# Side-chain replacements in a nanobody designed against a Pseudopedobacter cupin

Target, a cupin from Pseudopedobacter: MKDNTINEILSQLPSSNKPIIKVLKKGTDSKTIVLGLKEGITLKEHKTNIPTTLLVIKGNVVYKEKYREINLESFDSLEIPTDVIHSVYSLEDSICLLIQG

Starting nanobody: EVQLLESGGGLVQAGDSLRLSCAASGRTRSTVASGWFRQAPGKEREFVAAIRLLKGKTYYADSVKGRFTISRDNAKNTVYLQMNSLKPEDTAIYYCAAQKVFDLEKIGEPSAPDYWGQGTQVTVSS

Predicted structure:
């Protein structure tokens, strides 16, 4: 079955003033989330107890922790540590995966 | 790709001031921090100052604190180093640097920058 999740996010992105978050795939102990960020939008500070890979499919974002800032462009990835407060700021319209499990 | 172009070096006398500029071009939004290193003849390249481009926080080597000030102009994609009360020991080639990753525990490590300028000579005579 063809999946349209990313295309739906792309269609919503121009009118969004918030991060767009949709589940792409969910397994027993795994989850893949698609994150859409219009230029200038921040995924606000939060933390998680689940090890997460942030992968940029398209765009340019800044991952920020208290003591680190990391630029990520298309095809860059980063392991987000558990229980660390972080945010993601979008420098241009971006589509990312959050891969857990 | 980011290109860095330094300017403002020269010959001055001890006690004088000098201002260096570093103009960035290319994919400048890919960098999160910029700064200055220097290298005197026969010595290793050493950290001088850094600035976090989004928030503007600054960091300095002990040898220049109180005398040097790093700043930025976001509209011009330019970083400045104001050097006051210059000493002969400040004589060096000054290199602009920029990086995609900023880590507070690794400030000043020469391996951290992703991009370097060609350098500008600063000579301070006694």
């Amino acid at each position: 079955m063809k999946d349209n999740t990313i295309n739906e996010i792309l269609s919503q992105l121009p009118s969004s003033n918030k991060p767009i978050i949709k589940v792409l795939k969910k397994g027993t102990d795994s989850k893949t989330i698609v994150l859409g960020l219009k230029e200038g939008i921040t995924l606000k500070e939060h933390k998680t107890n689940i090890p997460t890979t942030l992968l940029v499919i398209k765009g340019n974002v800044v991952y920020k922790e208290k003591y680190r800032e990391i630029n990520l462009e298309s095809f860059d990835s980063l392991e987000i540590p558990t229980d660390v407060i972080h945010s993601v700021y979008s420098l241009e319209d971006s589509i990312c995966l959050l891969i857990q499990g | 790709e980011v290109q860095l172009l330094e300017s403002g070096g020269g010959l001055v006398q001890a006690g004088d001031s000098l201002r260096l500029s570093c103009a960035a071009s290319g994919r400048t939004r890919s960098t999160v921090a910029s700064g200055w290193f220097r290298q005197a003849p026969g010595k290793e390249r050493e950290f001088v100052a850094a600035i976090r481009l989004l928030k503007g926080k600054t960091y300095y080597a002990d040898s220049v604190k109180g005398r040097f000030t790093i700043s930025r102009d976001n509209a011009k994609n330019t970083v400045y180093l104001q050097m006051n009360s210059l000493k002969p020991e400040d004589t060096a080639i000054y290199y602009c640097a920029a990086q995609k990753v900023f880590d507070l525990e690794k400030i000043g490590e020469p391996s951290a920058p992703d991009y370097w300028g060609q350098g500008t000579q600063v000579t301070v005579s006694s």

The site comprised the target's strand residues Asn60, Val62, Lys64, Arg68, Glu69, Ile70, Asn71, Glu73 and Tyr89, and its loop residues Glu39, Tyr67, Leu91 and Glu92. Numbering is sequential along each chain and follows no antibody scheme. Structures and outcomes were computed rather than measured, so every binding effect is a prediction.

At the start, the binder's CDR1 loop formed salt bridges with target Glu39 and Glu73, and CDR2 lay by target Val62, Lys64 and Glu69. CDR3 paired its backbone with that of target Tyr67, Glu69 and Asn71. Each design was made from, and compared with, the best so far, called the incumbent. Replaced residues always belong to the binder.

(1) Leucine in place of Arg52 (CDR2), with serine in place of Asp103 (CDR3), was predicted to enhance affinity. Arg52 had formed a salt bridge with target Glu69 but sat near the like charge of target Lys64; leucine only grazed Glu69. Asp103 had rested against target Arg68, which serine met lightly. Relief of repulsion may have outweighed the lost bridge, although neither replacement was tested alone. This design became the incumbent.

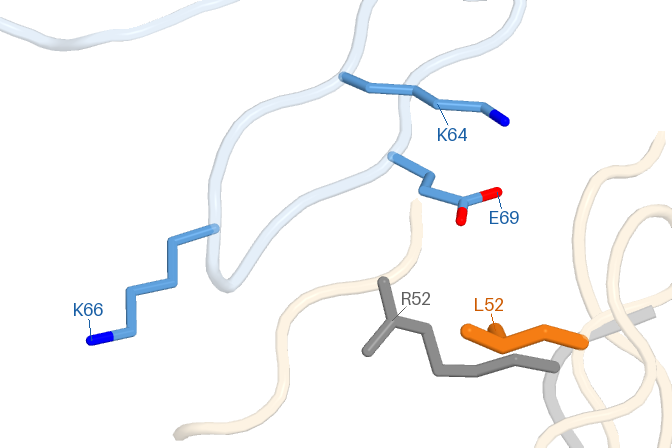
Leucine (orange) in place of Arg52 (gray), with target Lys64, Lys66 and Glu69 (blue). The close-ups each come from a single predicted structure, whose polar contacts are dashed; the text counts only contacts that most of the models share.

(2) The predicted affinity conferred by isoleucine in place of Arg29 (CDR1) and tyrosine in place of Phe102 (CDR3) trailed the incumbent's by a wide margin. Arg29 had lain against target Leu91 and hydrogen-bonded to its backbone, while Phe102 had paired with the backbone of target Glu69. The new complex could not be modelled reliably, and the pair was dropped.

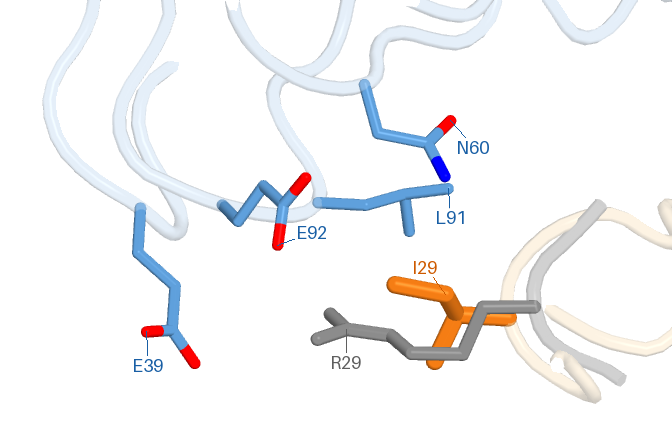
Isoleucine in place of Arg29, with target Glu39, Asn60, Leu91 and Glu92.

(3) For leucine in place of Arg29 and tryptophan in place of Phe102, the computed result was much poorer binding. Leucine still contacted target Leu91 but lost the hydrogen bonds to it and to target Asn71. Tryptophan kept the backbone bond to target Glu69. The missing polar contacts were a plausible cause, though the larger ring may also have contributed. Neither replacement was kept.

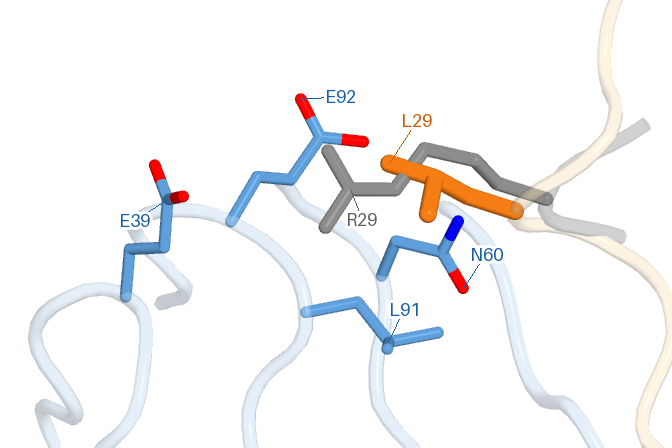
Leucine in place of Arg29, with target Glu39, Asn60, Leu91 and Glu92.

(4) Threonine in place of Leu54 (CDR2) compromised predicted affinity for the target. Leucine had nestled against target Val62 and Tyr89, whereas threonine hydrogen-bonded to target Glu69. Binder Leu52 also settled against Glu69, but these gains apparently did not repay the lost hydrophobic contact. Leu54 stayed.

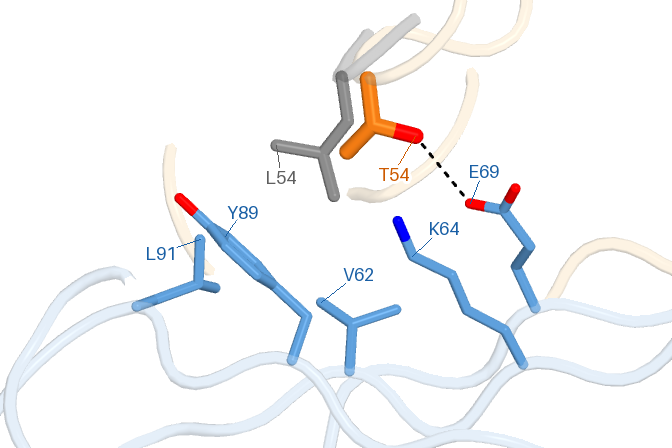
Threonine in place of Leu54, with target Val62, Glu69 and Tyr89.

(5) With tyrosine in place of Arg29 and proline in place of Leu104 (CDR3), the design was expected to be a far inferior binder. Leu104 had lain against target Tyr67 and shared a backbone hydrogen bond with it. Proline lacks an amide hydrogen and may have disturbed that pairing, while arginine's hold on target Leu91 was also at stake. No dependable structure emerged to separate these effects, and the incumbent stood.

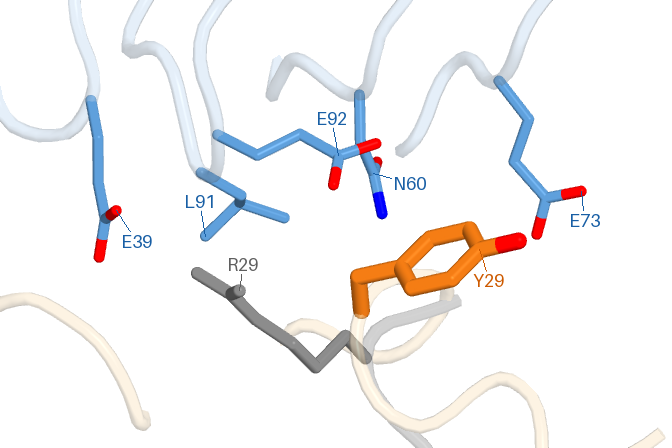
Tyrosine in place of Arg29, with target Glu39, Glu73 and Leu91.

(6) Phenylalanine in place of Arg29, with arginine in place of Ser30 (CDR1), was predicted to reduce affinity sharply. Ser30 had only skimmed target Asn71 and Glu73, and the new side chains could not be placed with confidence. An arginine one position along apparently did not substitute for the one that reached target Leu91. Both replacements were discarded.

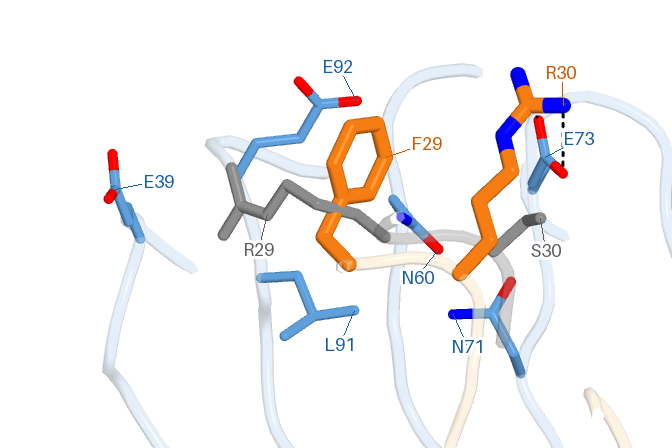
Phenylalanine in place of Arg29 and arginine in place of Ser30, with target Glu39, Asn71, Glu73 and Leu91.

(7) The modelled affinity conferred by asparagine in place of Ser30 and phenylalanine in place of Ser103 fell far below the incumbent's. Both serines had made marginal contacts, Ser30 with target Asn71 and Glu73, and Ser103 with target Tyr67 and Arg68. Larger side chains may not have fitted, but the structure was too uncertain to show this. Both serines remained.

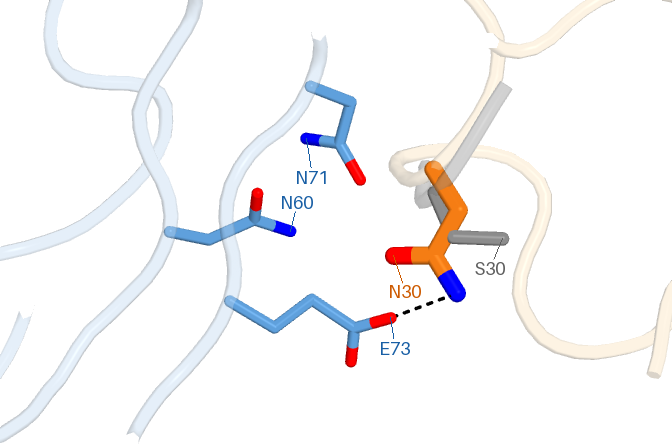
Asparagine in place of Ser30, with target Asn60, Asn71 and Glu73.

(8) For serine in place of Lys55 (CDR2), the prediction was improved binding. Lys55 had held a positive charge near target Lys64, whereas serine made no persistent contact with the target. The gain therefore probably came from removing repulsion, which can help even when the new side chain adds no interaction. This design became the incumbent, carrying Leu52, Ser55 and Ser103.

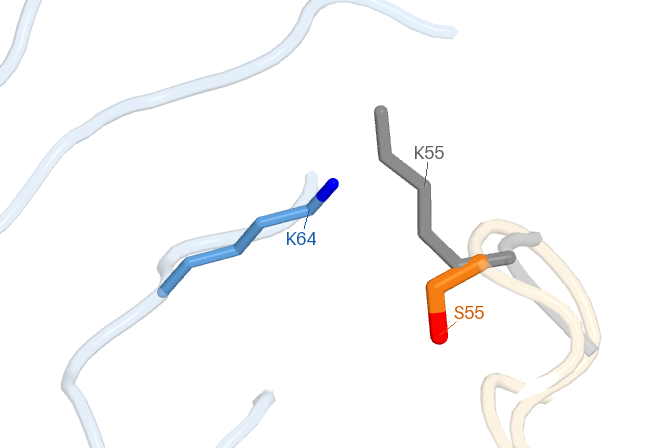
Serine in place of Lys55, with target Lys64.

(9) Isoleucine in place of Leu54 weakened computed affinity for the target. It kept the contact with target Val62 but lost that with target Tyr89. Because the two side chains are isomers, the result pointed to shape: leucine branches farther from the backbone and seemed better able to span both partners. Leu54 was retained.

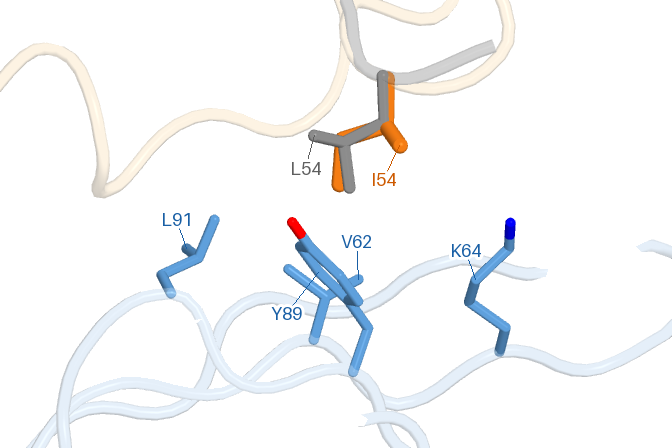
Isoleucine in place of Leu54, with target Val62, Lys64, Tyr89 and Leu91.

(10) With threonine in place of Ser30, the design was predicted to be a roughly equivalent binder. Threonine pressed against target Glu73, which serine had only brushed, and binder Lys100 gained a salt bridge to the same glutamate. The added contacts brought no evident benefit, and the replacement was not adopted.

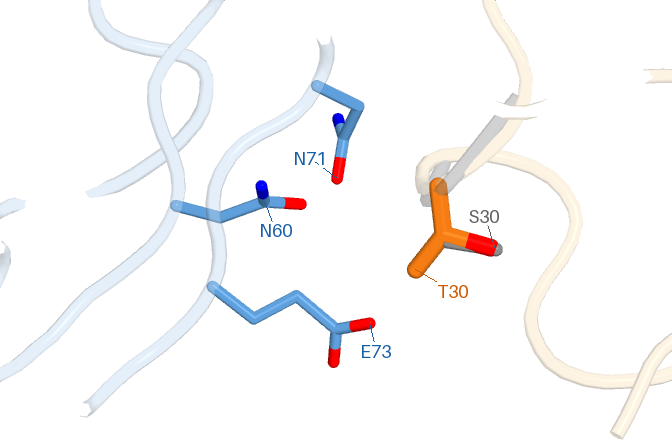
Threonine in place of Ser30, with target Asn60, Asn71 and Glu73.

(11) Histidine in place of Val101 (CDR3) was computed to be affinity-reducing. Both residues lay against target Ile70, but binder Ser103 lost the close contact it made with target Arg68 in the incumbent. A polar ring may have suited the aliphatic Ile70 less well, or shifted the loop. Val101 stayed.

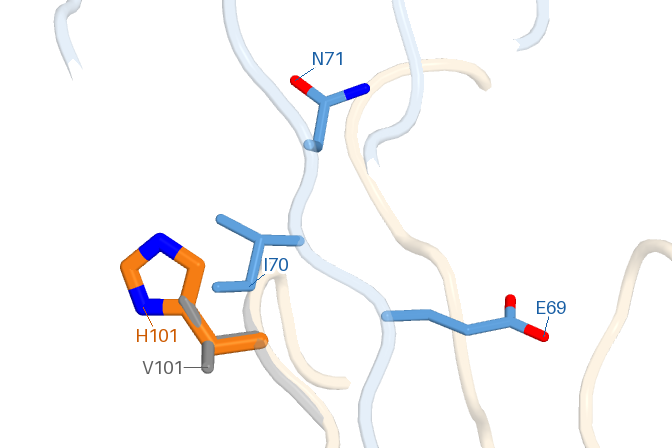
Histidine in place of Val101, with target Glu69, Ile70 and Asn71.

(12) The expected affinity conferred by alanine in place of Ser30 and glycine in place of Leu52 lagged far behind the incumbent's. Alanine preserved the faint contacts with target Asn71 and Glu73, while glycine gave up a light touch on target Glu69. These small changes did not explain so large a loss, though glycine may have loosened CDR2. The pair was rejected.

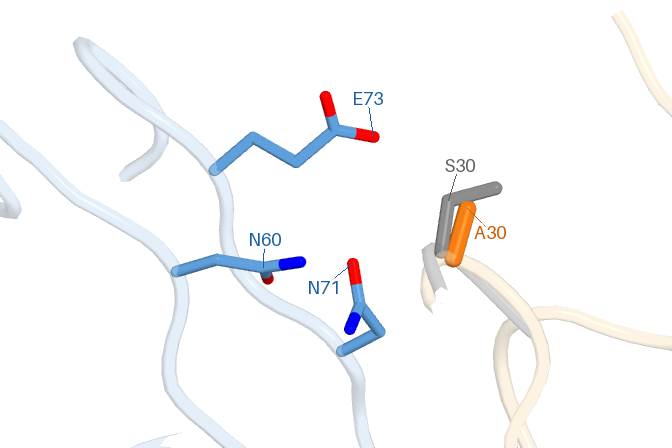
Alanine in place of Ser30, with target Asn60, Asn71 and Glu73.

(13) For tyrosine in place of Ser103, the modelled outcome was much poorer binding. Serine had sat against target Arg68, and no trustworthy arrangement was found for tyrosine. This single replacement suggested that a bulky ring was poorly tolerated here, consistent with the phenylalanine in design 7. Ser103 was kept.

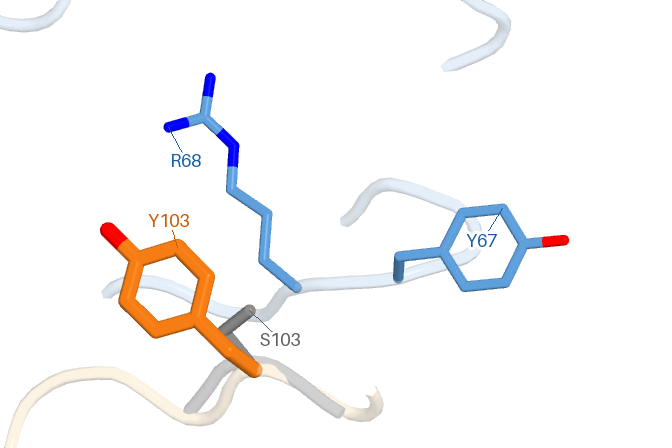
Tyrosine in place of Ser103, with target Tyr67 and Arg68.

(14) Histidine in place of Arg29 lowered predicted affinity for the target. In the incumbent, Arg29 formed a salt bridge with target Glu39, bonded through its own backbone to target Asn71, and both contacted target Leu91 and bonded to its backbone. Histidine made only glancing contact with target Asn60, Asn71 and Leu91. Shorter and mostly uncharged, it probably lacked arginine's reach and attraction, and it was not retained.

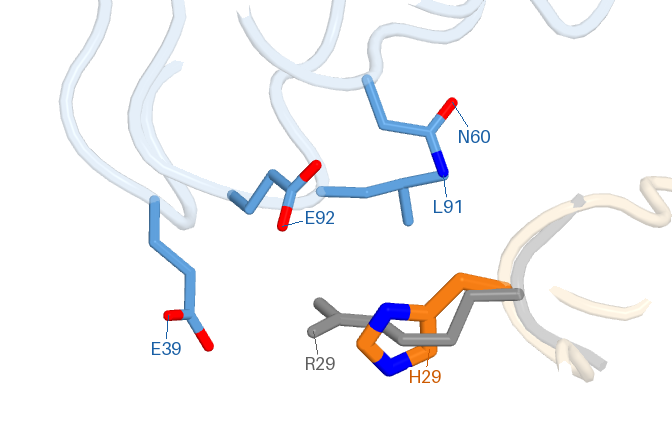
Histidine in place of Arg29, with target Glu39, Asn60, Leu91 and Glu92.

(15) With leucine in place of Arg27 (CDR1) and methionine in place of Leu54, the design was expected to be a much weaker binder. The salt bridge from Arg27 to target Glu73 disappeared, as did the backbone bond from binder Arg29 to target Asn71, although binder Ser30 gained a hydrogen bond to Glu73. Methionine still met target Val62 and Tyr89 and also reached target Lys64. The contacts pointed toward the CDR1 losses without clearing methionine. The incumbent stood.

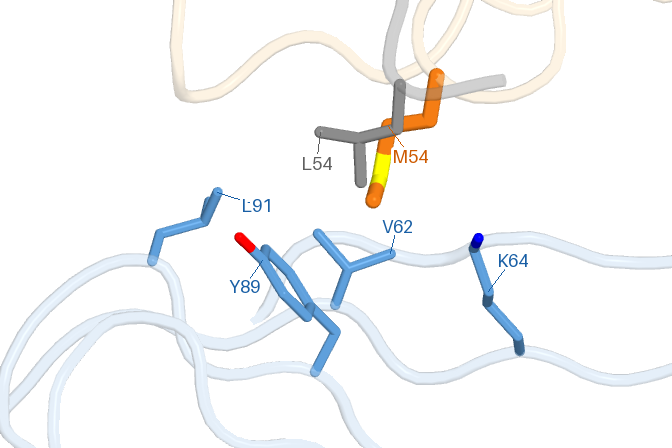
Methionine in place of Leu54, with target Val62, Lys64, Tyr89 and Leu91.

(16) Lysine in place of Phe102 was predicted to be strongly affinity-reducing. Phe102 had engaged target Glu69 through a backbone hydrogen bond, which lysine could in principle also form, yet no reliable complex resulted. The contacts left this unexplained; the phenyl ring may have supported the shape of CDR3. Phe102 remained.

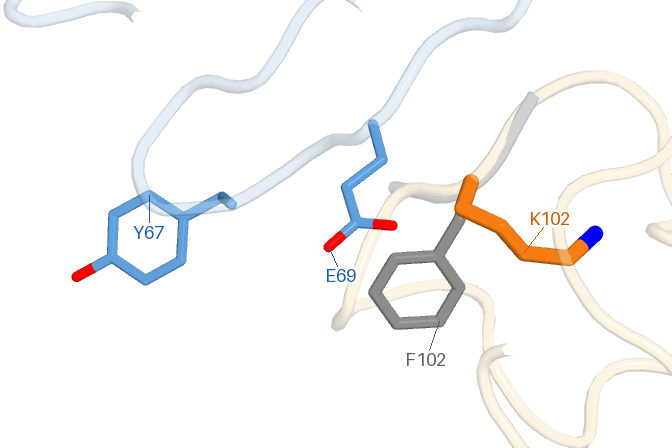
Lysine in place of Phe102, with target Tyr67 and Glu69.

(17) The computed affinity conferred by proline in place of Ser103 fell well short of the incumbent's, by a large margin. Ser103 had contacted target Arg68 from between binder Phe102 and Leu104, both paired with the target's backbone. Proline's constrained ring may have distorted this stretch, although its placement was too uncertain to confirm that. It was discarded.

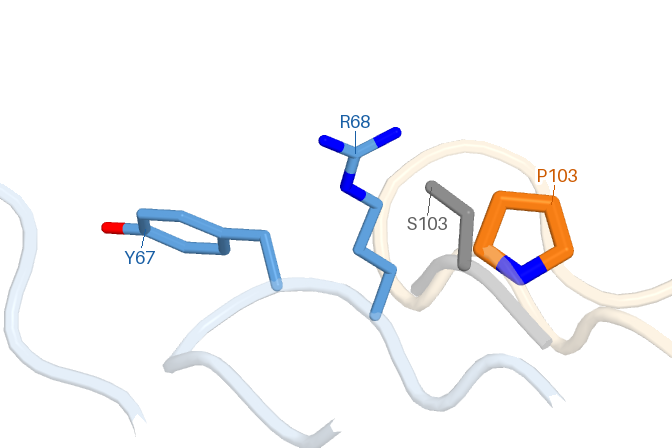
Proline in place of Ser103, with target Tyr67 and Arg68.

(18) For aspartate in place of Arg27, the prediction was poorer binding. The salt bridge with target Glu73 gave way to two neighbouring negative charges, and binder Arg29 again lost its backbone bond to target Asn71. Together with design 15, this suggested that Arg27 both attracted Glu73 and helped position CDR1. Arg27 was kept.

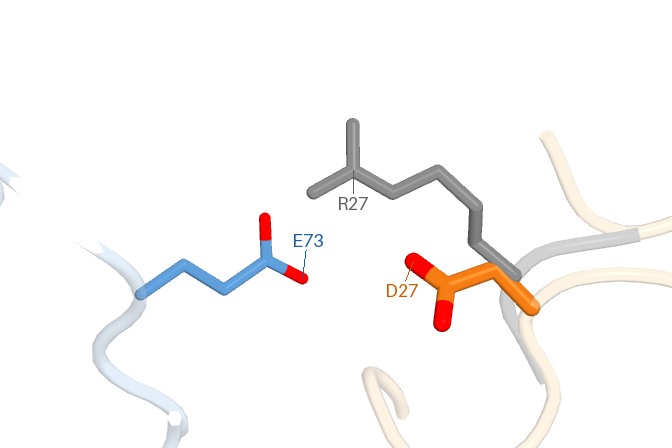
Aspartate in place of Arg27, with target Glu73.

(19) Proline in place of Thr58 (CDR2), with serine in place of Gln99 (CDR3), boosted predicted affinity for the target. Neither position had lasting contact with the target before or after. Elsewhere, binder Leu52 settled against target Glu69, and binder Ser103 lost its close contact with target Arg68. An indirect effect on loop shape was plausible, but neither replacement could be credited alone. Both were carried forward.

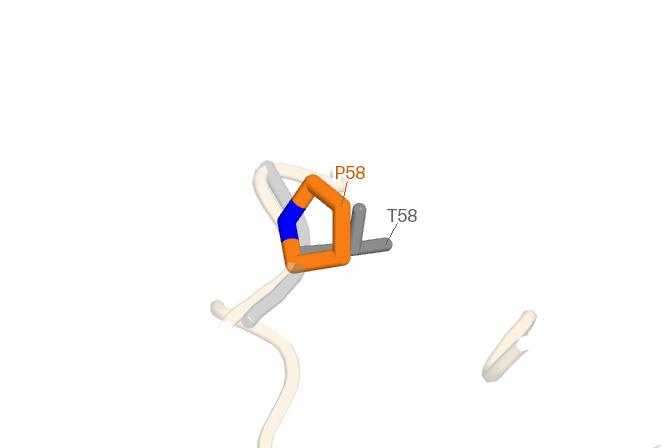
Proline in place of Thr58, with no target residue near enough to be drawn.

Design 19 was the best overall and was predicted to bind far better than the starting nanobody. It carried Leu52, Ser55, Pro58, Ser99 and Ser103, and its interface was modelled with confidence.

Final sequence: EVQLLESGGGLVQAGDSLRLSCAASGRTRSTVASGWFRQAPGKEREFVAAILLLSGKPYYADSVKGRFTISRDNAKNTVYLQMNSLKPEDTAIYYCAASKVFSLEKIGEPSAPDYWGQGTQVTVSS

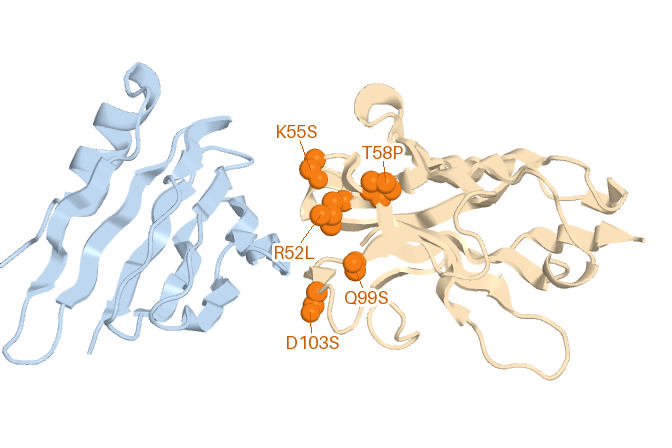
The final complex, with the target in pale blue, the binder in pale orange and the side chains that differ from the start as orange spheres.

Against this target, the predictions favored a CDR3 whose Lys100, Phe102 and Leu104 paired, backbone to backbone, with target Asn71, Glu69 and Tyr67. Within that stretch they preferred valine at 101 against target Ile70, phenylalanine at 102 and a small residue such as serine at 103. In CDR1 they favored long, positive side chains: Arg27 for target Glu73, and Arg29 for target Glu39 and the backbone of target Leu91. Binder Val32 contacted target Val62, Glu69 and Asn71 but was never varied. In CDR2 they favored Leu54 spanning target Val62 and Tyr89, and uncharged residues near target Lys64, most clearly Ser55. Support for binder Leu52, Pro58 and Ser99 came only from paired replacements.

The predictions disfavored removing either of those CDR1 arginines, holding positive charge beside target Lys64, and placing threonine or isoleucine at binder position 54. They also weighed against histidine at 101, lysine at 102, and an aromatic ring or proline at 103.